# Stepwise substitutions in a nanobody against elongation factor P

The target is elongation factor P from Erythrobacteraceae, or possibly one domain of it: MGKSIASRFDHIDIEKSTLRAVIINDDELTLEMDFCLEPQHPDYEEPGEDEECCWHPGLLKFAGISKLQLDRRETDKDGIQRRFAIQKFNIEGTKFDMECEWGDIHLAARSIRVLTE

The starting binder is a nanobody (VHH) of 124 residues: QVQLQESGGGLVQAGGSLKLSCTASGLRISRYAMGWFRQIARKKREFVASIRGLLGRTNYLDSVKGRFIISRDDAKNTLYLQMNSLKPEDTAVYYCAAAPYSVDDMIPENMKYWGQGTQVTVSS

Structure prediction before any mutation:
Amino acid sequence: MGKSIASRFDHIDIEKSTLRAVIINDDELTLEMDFCLEPQHPDYEEPGEDEECCWHPGLLKFAGISKLQLDRRETDKDGIQRRFAIQKFNIEGTKFDMECEWGDIHLAARSIRVLTE
Amino acid sequence: QVQLQESGGGLVQAGGSLKLSCTASGLRISRYAMGWFRQIARKKREFVASIRGLLGRTNYLDSVKGRFIISRDDAKNTLYLQMNSLKPEDTAVYYCAAAPYSVDDMIPENMKYWGQGTQVTVSS
């Protein structure tokens, strides 16, 4: 049994997290996220009565990207910042794949950074 | 406990400017969806502006876009609303409010914490 995806992401459950925006700059892609924190995360707090998760703002930053494919279906527009549910998430080597309400995201990256500050 | 305290309201002539402040205690504003709402006499509270996330993404009521600027100072745990080119129709009680970061719609029913409000009066 190797390291879990959650341990790579510092006790963040990416599949339960939601996407807010996809931002592209040169060879870097940034996903603006509402992270679902797991209890072991240092910023974890018990979710409120109506909350599924302990939500925390965050970013996933992919650098050195190649083979980028974005199949966009919906957009965050008209002054309302929508949350896009994540349906599938997979990392295999350098390959990242995500299916969500925003659309589908496929890429290869040299690095993935998780930012909560 | 959580407290949001507004300041900076007052009387100003049309075309003038005011800067509202909201100092928070008991929560870190960077971890909440922060917003300004206003209540014009006997109407429901309406959304004015919001800021959230690590990138500080903002959103504005259409009628104030370009005139009002929301910002925050995470170190001072303080939310701001710079109101420029004020019009008599901007006259209202302005409220600072906080919702869990996960909130989709910045509507009054989704806000968890409210300030007591500060009166802004714009004379013609």
């Amino acid at each position: 049994m190797g390291k879990s995806i959650a341990s790579r992401f510092d006790h963040i459950d990416i599949e339960k997290s939601t996407l807010r925006a996809v931002i592209i700059n040169d060879d870097e892609l940034t996903l603006e996220m509402d992270f679902c924190l797991e209890p072991q995360h240092p910023d974890y707090e018990e979710p409120g009565e109506d909350e599924e998760c302990c939500w925390h703002p965050g970013l996933l930053k992919f650098a050195g990207i190649s083979k980028l494919q974005l199949d966009r279906r919906e957009t965050d527009k008209d002054g309302i910042q929508r949350r896009f549910a994540i349906q599938k998430f997979n990392i295999e080597g350098t390959k990242f794949d995500m299916e969500c309400e925003w659309g589908d995201i496929h890429l290869a990256a040299r690095s993935i950074r998780v930012l909560t500050e | 406990q959580v407290q949001l305290q507004e300041s900076g309201g007052g009387l100003v002539q049309a075309g003038g400017s005011l800067k509202l402040s909201c100092t928070a205690s008991g929560l870190r504003i960077s971890r909440y969806a922060m917003g300004w709402f206003r209540q014009i006499a006997r109407k429901k509270r309406e959304f004015v502006a919001s800021i959230r996330g690590l990138l500080g993404r903002t959103n504005y009521l259409d009628s104030v876009k370009g005139r009002f600027i929301i910002s925050r100072d995470d170190a001072k745990n303080t939310l701001y609303l710079q109101m420029n080119s004020l019009k008599p129709e901007d006259t209202a009680v302005y409220y600072c409010a906080a919702a869990p970061y996960s909130v989709d719609d910045m509507i009054p029913e989704n806000m968890k914490y409210w300030g007591q409000g500060t009166q802004v009066t714009v004379s013609s």

The site lies mostly on the target's strands and has two neighbouring parts. The binder's CDR2 leucines, L54 and L55, cover a largely nonpolar patch around target P57, G58, L59 and L115. Binder residues 101 to 104, in CDR3, meet a more mixed surface, where target W55 and H56 lie among the charged R20, D34 and R83.

Residues are numbered sequentially along each chain, not by an antibody scheme. All structures and binding effects here are computed rather than measured, so they may be mistaken. Each step modifies the running best, which at first is the starting design.

## Step 1: S30G

Binder S30, in CDR1, only grazes target P57. With glycine in its place, the prediction is about level with the running best. G30 keeps the same faint contact, while binder V103 loses its backbone hydrogen bond to target R20. The serine side chain seems to add little, and the substitution is not kept.

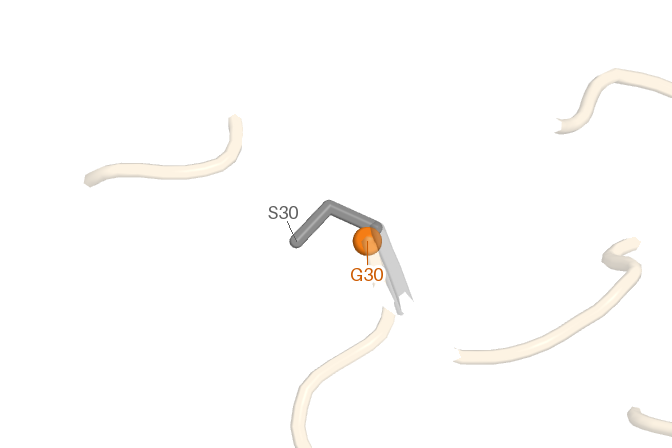
S30G, with no target residue near enough to draw; close-ups show the old side chain in gray, the new one in orange and target residues in blue. Here and below, any dashes link polar atoms that lie close in one sampled model; the text counts only contacts that most of the models share.

## Step 2: R31M

Next along CDR1, R31 lightly touches target D43, H56 and P57. The methionine variant is predicted to bind about as well and is not carried forward. M31 packs against target H56 and P57, but binder L54 loses target L115, and binder N59 loses its hydrogen bond to the backbone of target G79. The gains and losses may cancel.

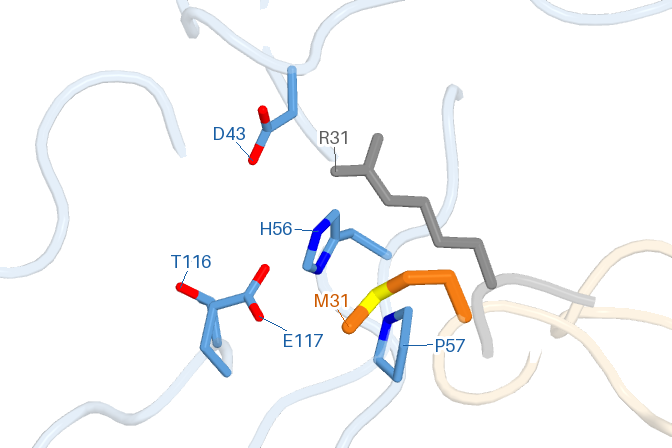
R31M beside target D43, H56, P57, T116 and E117.

## Step 3: L55Y and P100T

L55 in CDR2 rests on target L59, and P100 in CDR3 just reaches target E51. The double variant comes out far behind in the prediction and is dropped. It has no reliable placement on the target, so its contacts cannot be read. Tyrosine may be too bulky, or losing proline may loosen CDR3, but this step cannot separate the two.

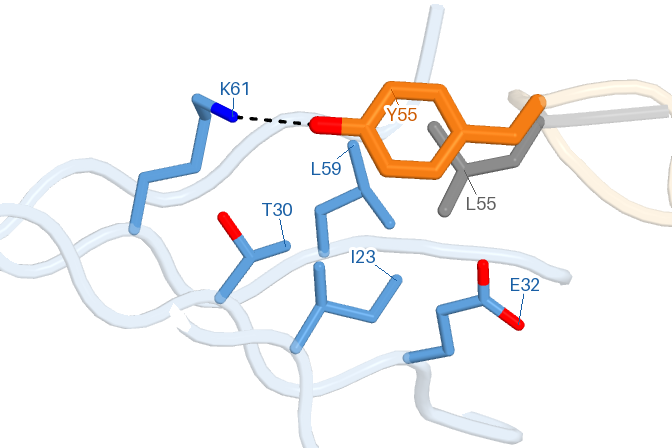
L55Y with target I23, T30, E32, L59 and K61.

## Step 4: R57Y

In CDR2, R57 lies against target E32 and forms a salt bridge with it. Tyrosine leaves the prediction essentially unchanged, and arginine stays. Y57 hydrogen-bonds to the backbone of target G79 and leans on target Q81, while binder L54 loses target L115. The new contacts plausibly make up for the salt bridge.

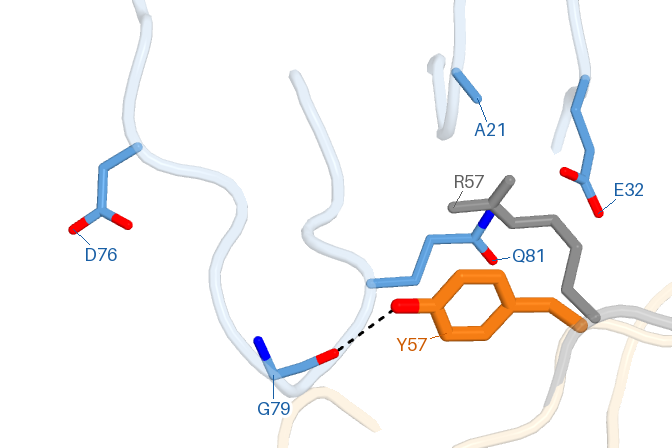
R57Y among target A21, E32, D76, G79 and Q81.

## Step 5: R52L and V103P

R52 in CDR2 places a positive charge near target R20, to which V103 in CDR3 makes a backbone hydrogen bond. The pair comes out about even in the prediction and is set aside. L52 packs against target Q81, P103 brushes the same residue, and binder N59 loses its bond to target G79. Any relief from charge repulsion may be offset by the lost hydrogen bonds.

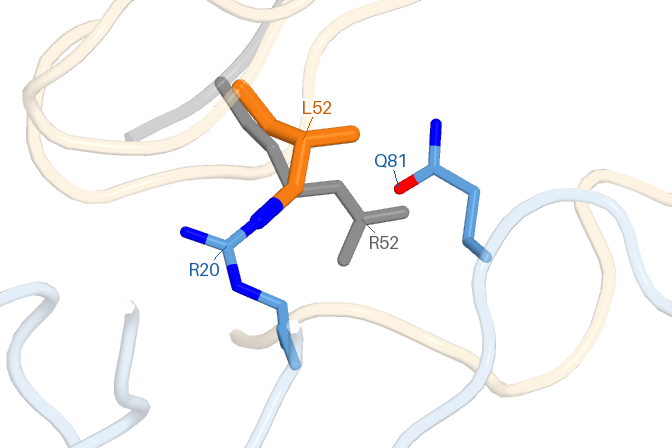
R52L with target R20 and Q81.

## Step 6: S102N

S102 in CDR3 sits on target W55, and its backbone hydrogen-bonds to target R20 and R83. Asparagine makes no clear difference to predicted binding, so the running best stands. N102 packs against target W55 and R83 and keeps the backbone bond to R83, but not the one to R20. Binder N59 also loses its bond to target G79. Added packing appears to be traded for hydrogen bonding.

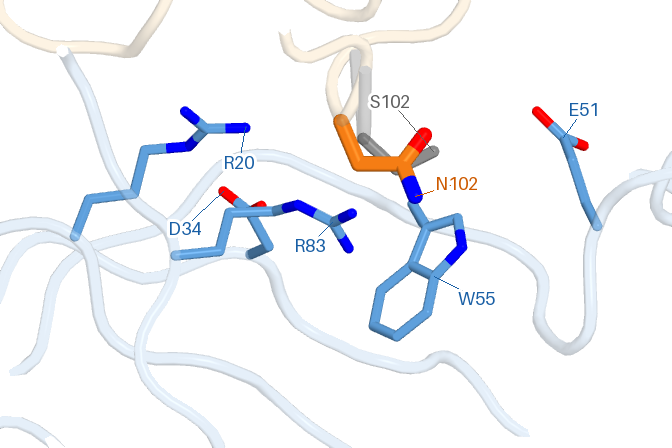
S102N near target R20, D34, E51, W55 and R83.

## Step 7: S102P and V103I

Binder S102 and V103 both make backbone hydrogen bonds to target R20, and S102 also contacts target W55 and R83. This variant comes out ahead in the prediction and becomes the running best.

P102 packs against target D34, W55 and R83, while I103 only skims target R20, D34 and R83. The backbone bonds to R20 disappear, as do the bonds from binder N59 to target G79 and from binder Y101 to target D34. Binder L54 also eases off target P57. Proline's ring may compensate by stiffening the loop and offering a nonpolar face to the tryptophan, though this step alone cannot credit either substitution.

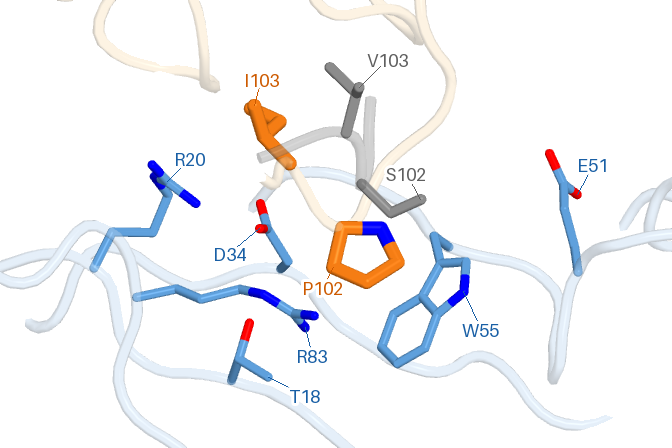
S102P and V103I with target T18, R20, D34, E51, W55 and R83.

## Step 8: P102S

Binder P102, which lies against target D34, W55 and R83, returns to serine while I103 remains. The variant is predicted to bind worse, so proline is retained.

S102 touches target W55 and hydrogen-bonds to target E51 and, through its backbone, to R83. Binder Y101 regains its bond to target D34 and binder L54 its packing against target P57, while binder R31 loses a salt bridge to target E45. This reversal isolates proline's contribution: with I103 present, its shape and rigidity seem worth more than the recovered contacts.

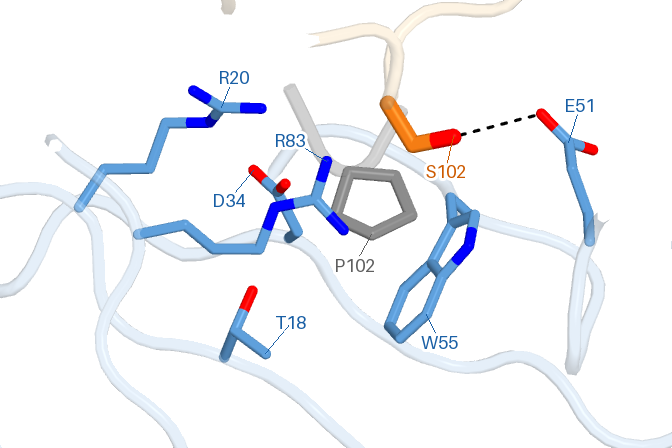
P102S with target T18, R20, D34, E51, W55 and R83.

## Step 9: S30G and E109A

Binder S30 has a glancing contact with target P57, and E109 in CDR3 has no lasting partner on the target. The prediction hardly moves, and neither substitution is kept. G30 and A109 engage the target as little as their predecessors, although binder L54 regains target P57. Both positions probably lie too far out to matter much.

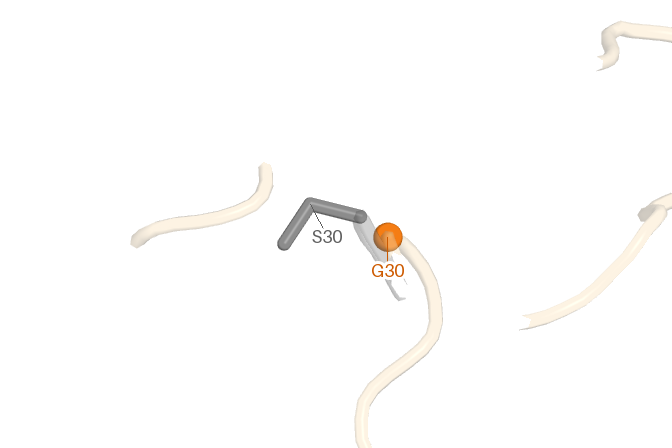
S30G, with no target residue close enough to be shown.

## Step 10: G53L and L54I

In CDR2, G53 sits just within reach of target E32 and P57, while L54 spreads across target G58, L59, L115, T116 and E117. Predicted binding is far worse, and the pair is discarded. No dependable binding arrangement emerges. A side chain at position 53 could crowd the loop, and isoleucine, which branches closer to the backbone, could fit the patch less well.

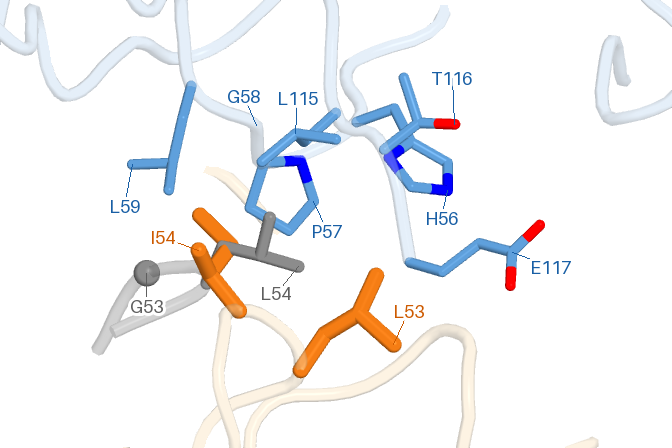
L54I and G53L with target H56, P57, G58, L59, L115, T116 and E117.

## Step 11: G53K and L55W

Binder G53, close to target E32 and P57, now changes together with L55, the partner of target L59. The variant falls far behind in the prediction and is not kept. Its position on the target is too uncertain to assign contacts. Lysine could in principle pair with target E32, but both substitutions add bulk where there may be little room.

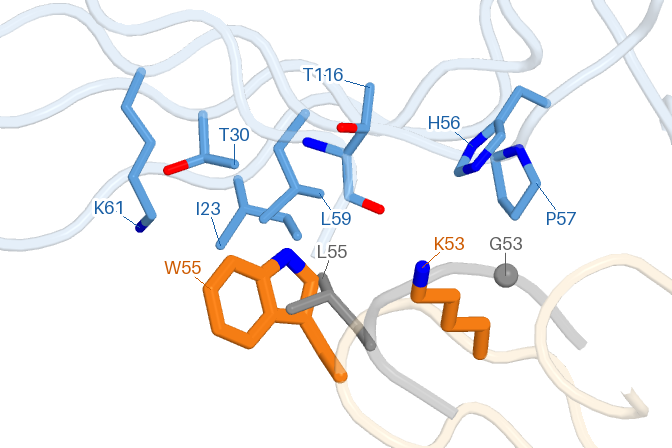
L55W and G53K, laid onto the earlier design's pose, with target I23, T30, H56, P57, L59, K61 and T116.

## Step 12: L54N and K112Y

Binder L54 covers target G58, L59 and L115 to E117, whereas K112 in CDR3 scarcely meets target G48. Together the substitutions are predicted to bind much worse, leaving the running best in place. The complex cannot be modelled with confidence. A polar amide on a largely nonpolar patch is the likelier cause, although K112Y cannot be excluded.

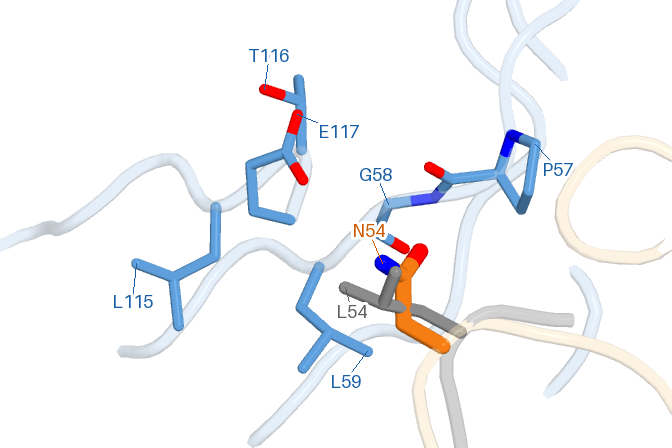
L54N against target P57, G58, L59, L115, T116 and E117.

## Step 13: L55Y and I103F

Binder L55 contacts target L59, and binder I103 lies loosely by target R20, D34 and R83. This pair comes out far behind in the prediction and is rejected.

Y55 still rests on target L59, and F103 packs against target R20 and makes a backbone bond to it. Binder R52 gains a salt bridge with target E32, while binder R57 loses its packing there. These contacts do not explain so large a drop. L55Y is shared with step 3, which makes it a suspect, but it is not tested alone.

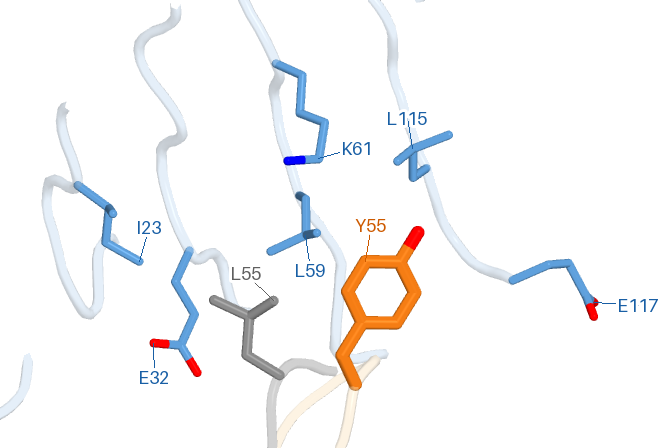
L55Y with target I23, E32, L59, K61, L115 and E117.

## Step 14: G53T

Here binder G53, with its slight contacts to target E32 and P57, changes by itself. Threonine is predicted to bind far worse, so glycine stays. The variant finds no convincing position on the target. The loop may need the close approach or the backbone angles that glycine allows, which would also fit the results with leucine and lysine.

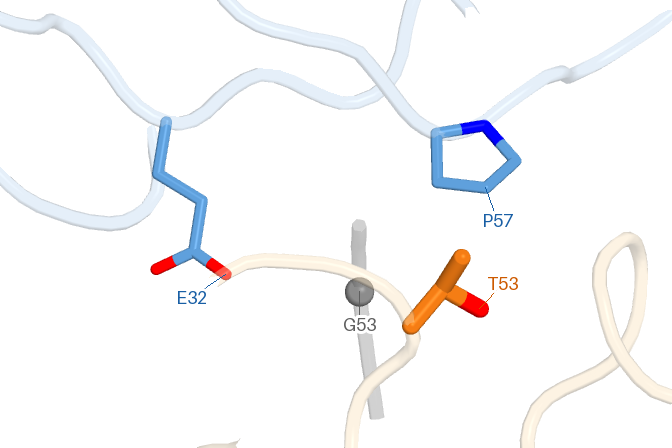
G53T, laid onto the earlier design's pose, with target E32 and P57.

## Step 15: Y101I

In the running best, Y101 of CDR3 packs against target D34 and P57 and makes a backbone hydrogen bond to target W55. Isoleucine comes out ahead in the prediction and is carried forward.

I101 lacks that bond but nestles against target D34, W55, H56 and P57. Binder R31 now packs against target P57 and binder R52 against target R20, although binder R57 also comes near the like charge of R20. A compact, branched side chain may fit here better than the long aromatic one, letting the neighbouring loops settle closer.

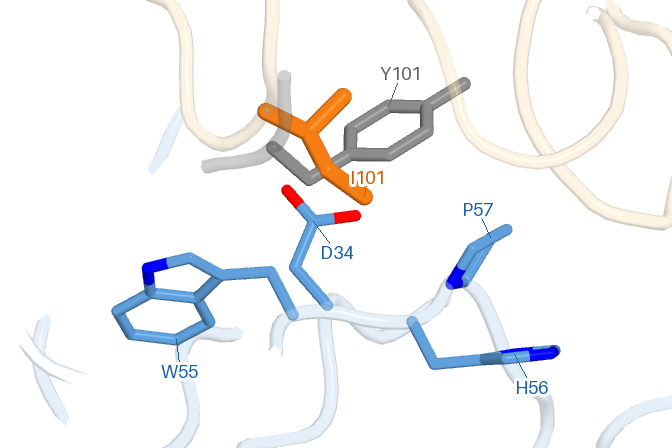
Y101I with target D34, W55, H56 and P57.

## Step 16: D104Y

D104 in CDR3 lies along target R83 and forms a salt bridge with it. With tyrosine the design is predicted to bind worse, and aspartate is retained. Y104 preserves the packing but cannot pair charges, and binder R28 loses a salt bridge to target E45. The negative charge is probably what makes aspartate useful here.

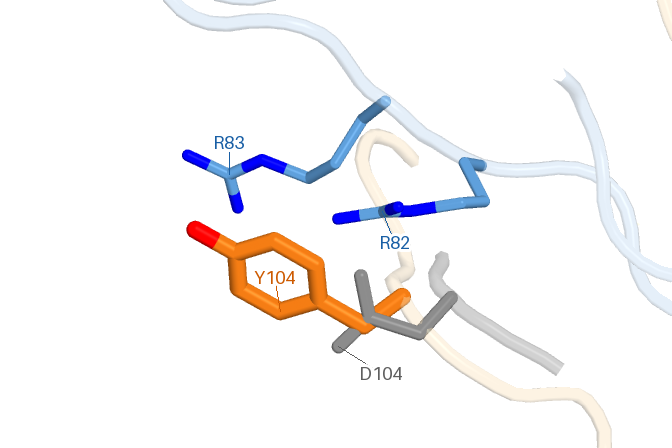
D104Y beside target R82 and R83.

## Step 17: I107T

I107 in CDR3 makes no persistent contact with the target. The threonine variant roughly ties with the running best in the prediction and is not adopted. T107 has no steady partner either, which likely explains why the change in polarity matters so little.

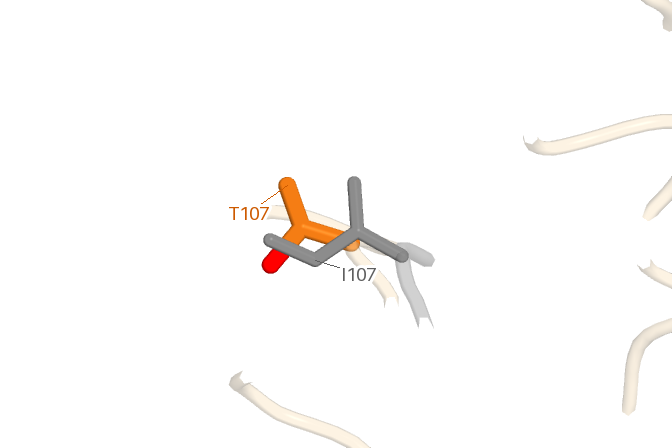
I107T, with no target residue near enough to draw.

## The final design

The best design overall is the one from step 15, carrying Y101I, S102P and V103I: QVQLQESGGGLVQAGGSLKLSCTASGLRISRYAMGWFRQIARKKREFVASIRGLLGRTNYLDSVKGRFIISRDDAKNTLYLQMNSLKPEDTAVYYCAAAPIPIDDMIPENMKYWGQGTQVTVSS

It is predicted to bind far better than the starting design, with moderate confidence in the modelled interface.

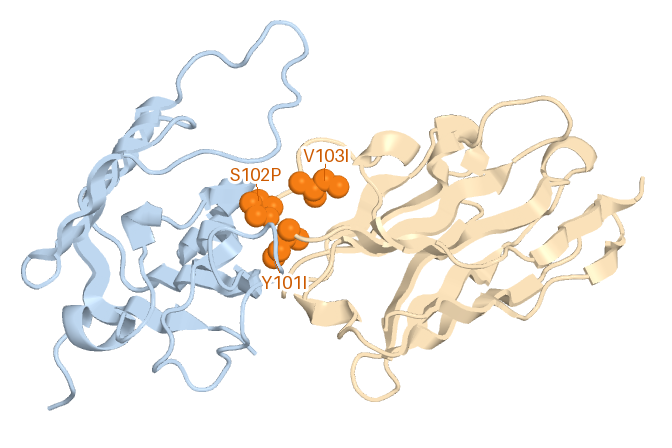
The final complex, with the target in pale blue, the binder in pale orange and the side chains changed by Y101I, S102P and V103I as orange spheres.

## What this target wants from a binder

In CDR3, the predictions favor compact nonpolar side chains against target D34, W55 and their neighbours: isoleucine at binder position 101 and proline at 102, even at the cost of hydrogen bonds. They also favor an acidic residue at 104, facing target R83. Binder I103 accompanies the proline, but its own benefit is not established.

In CDR2, they favor glycine at 53 and leucines at 54 and 55, over the patch around target L59. Every variant that alters this stretch is predicted to bind far worse. The evidence is direct for G53, while that for the leucines comes only from paired substitutions.

Around these positions, binder R28 and R31 form salt bridges with target E45, and binder R57 with target E32, though R31M and R57Y are tolerated in the starting design. The substitutions tried at binder positions 30, 107 and 109 make little predicted difference. The changes to avoid, by these predictions, are adding a side chain at 53, removing the charge at 104 and, less certainly, placing a polar residue at 54 or a large aromatic one at 55.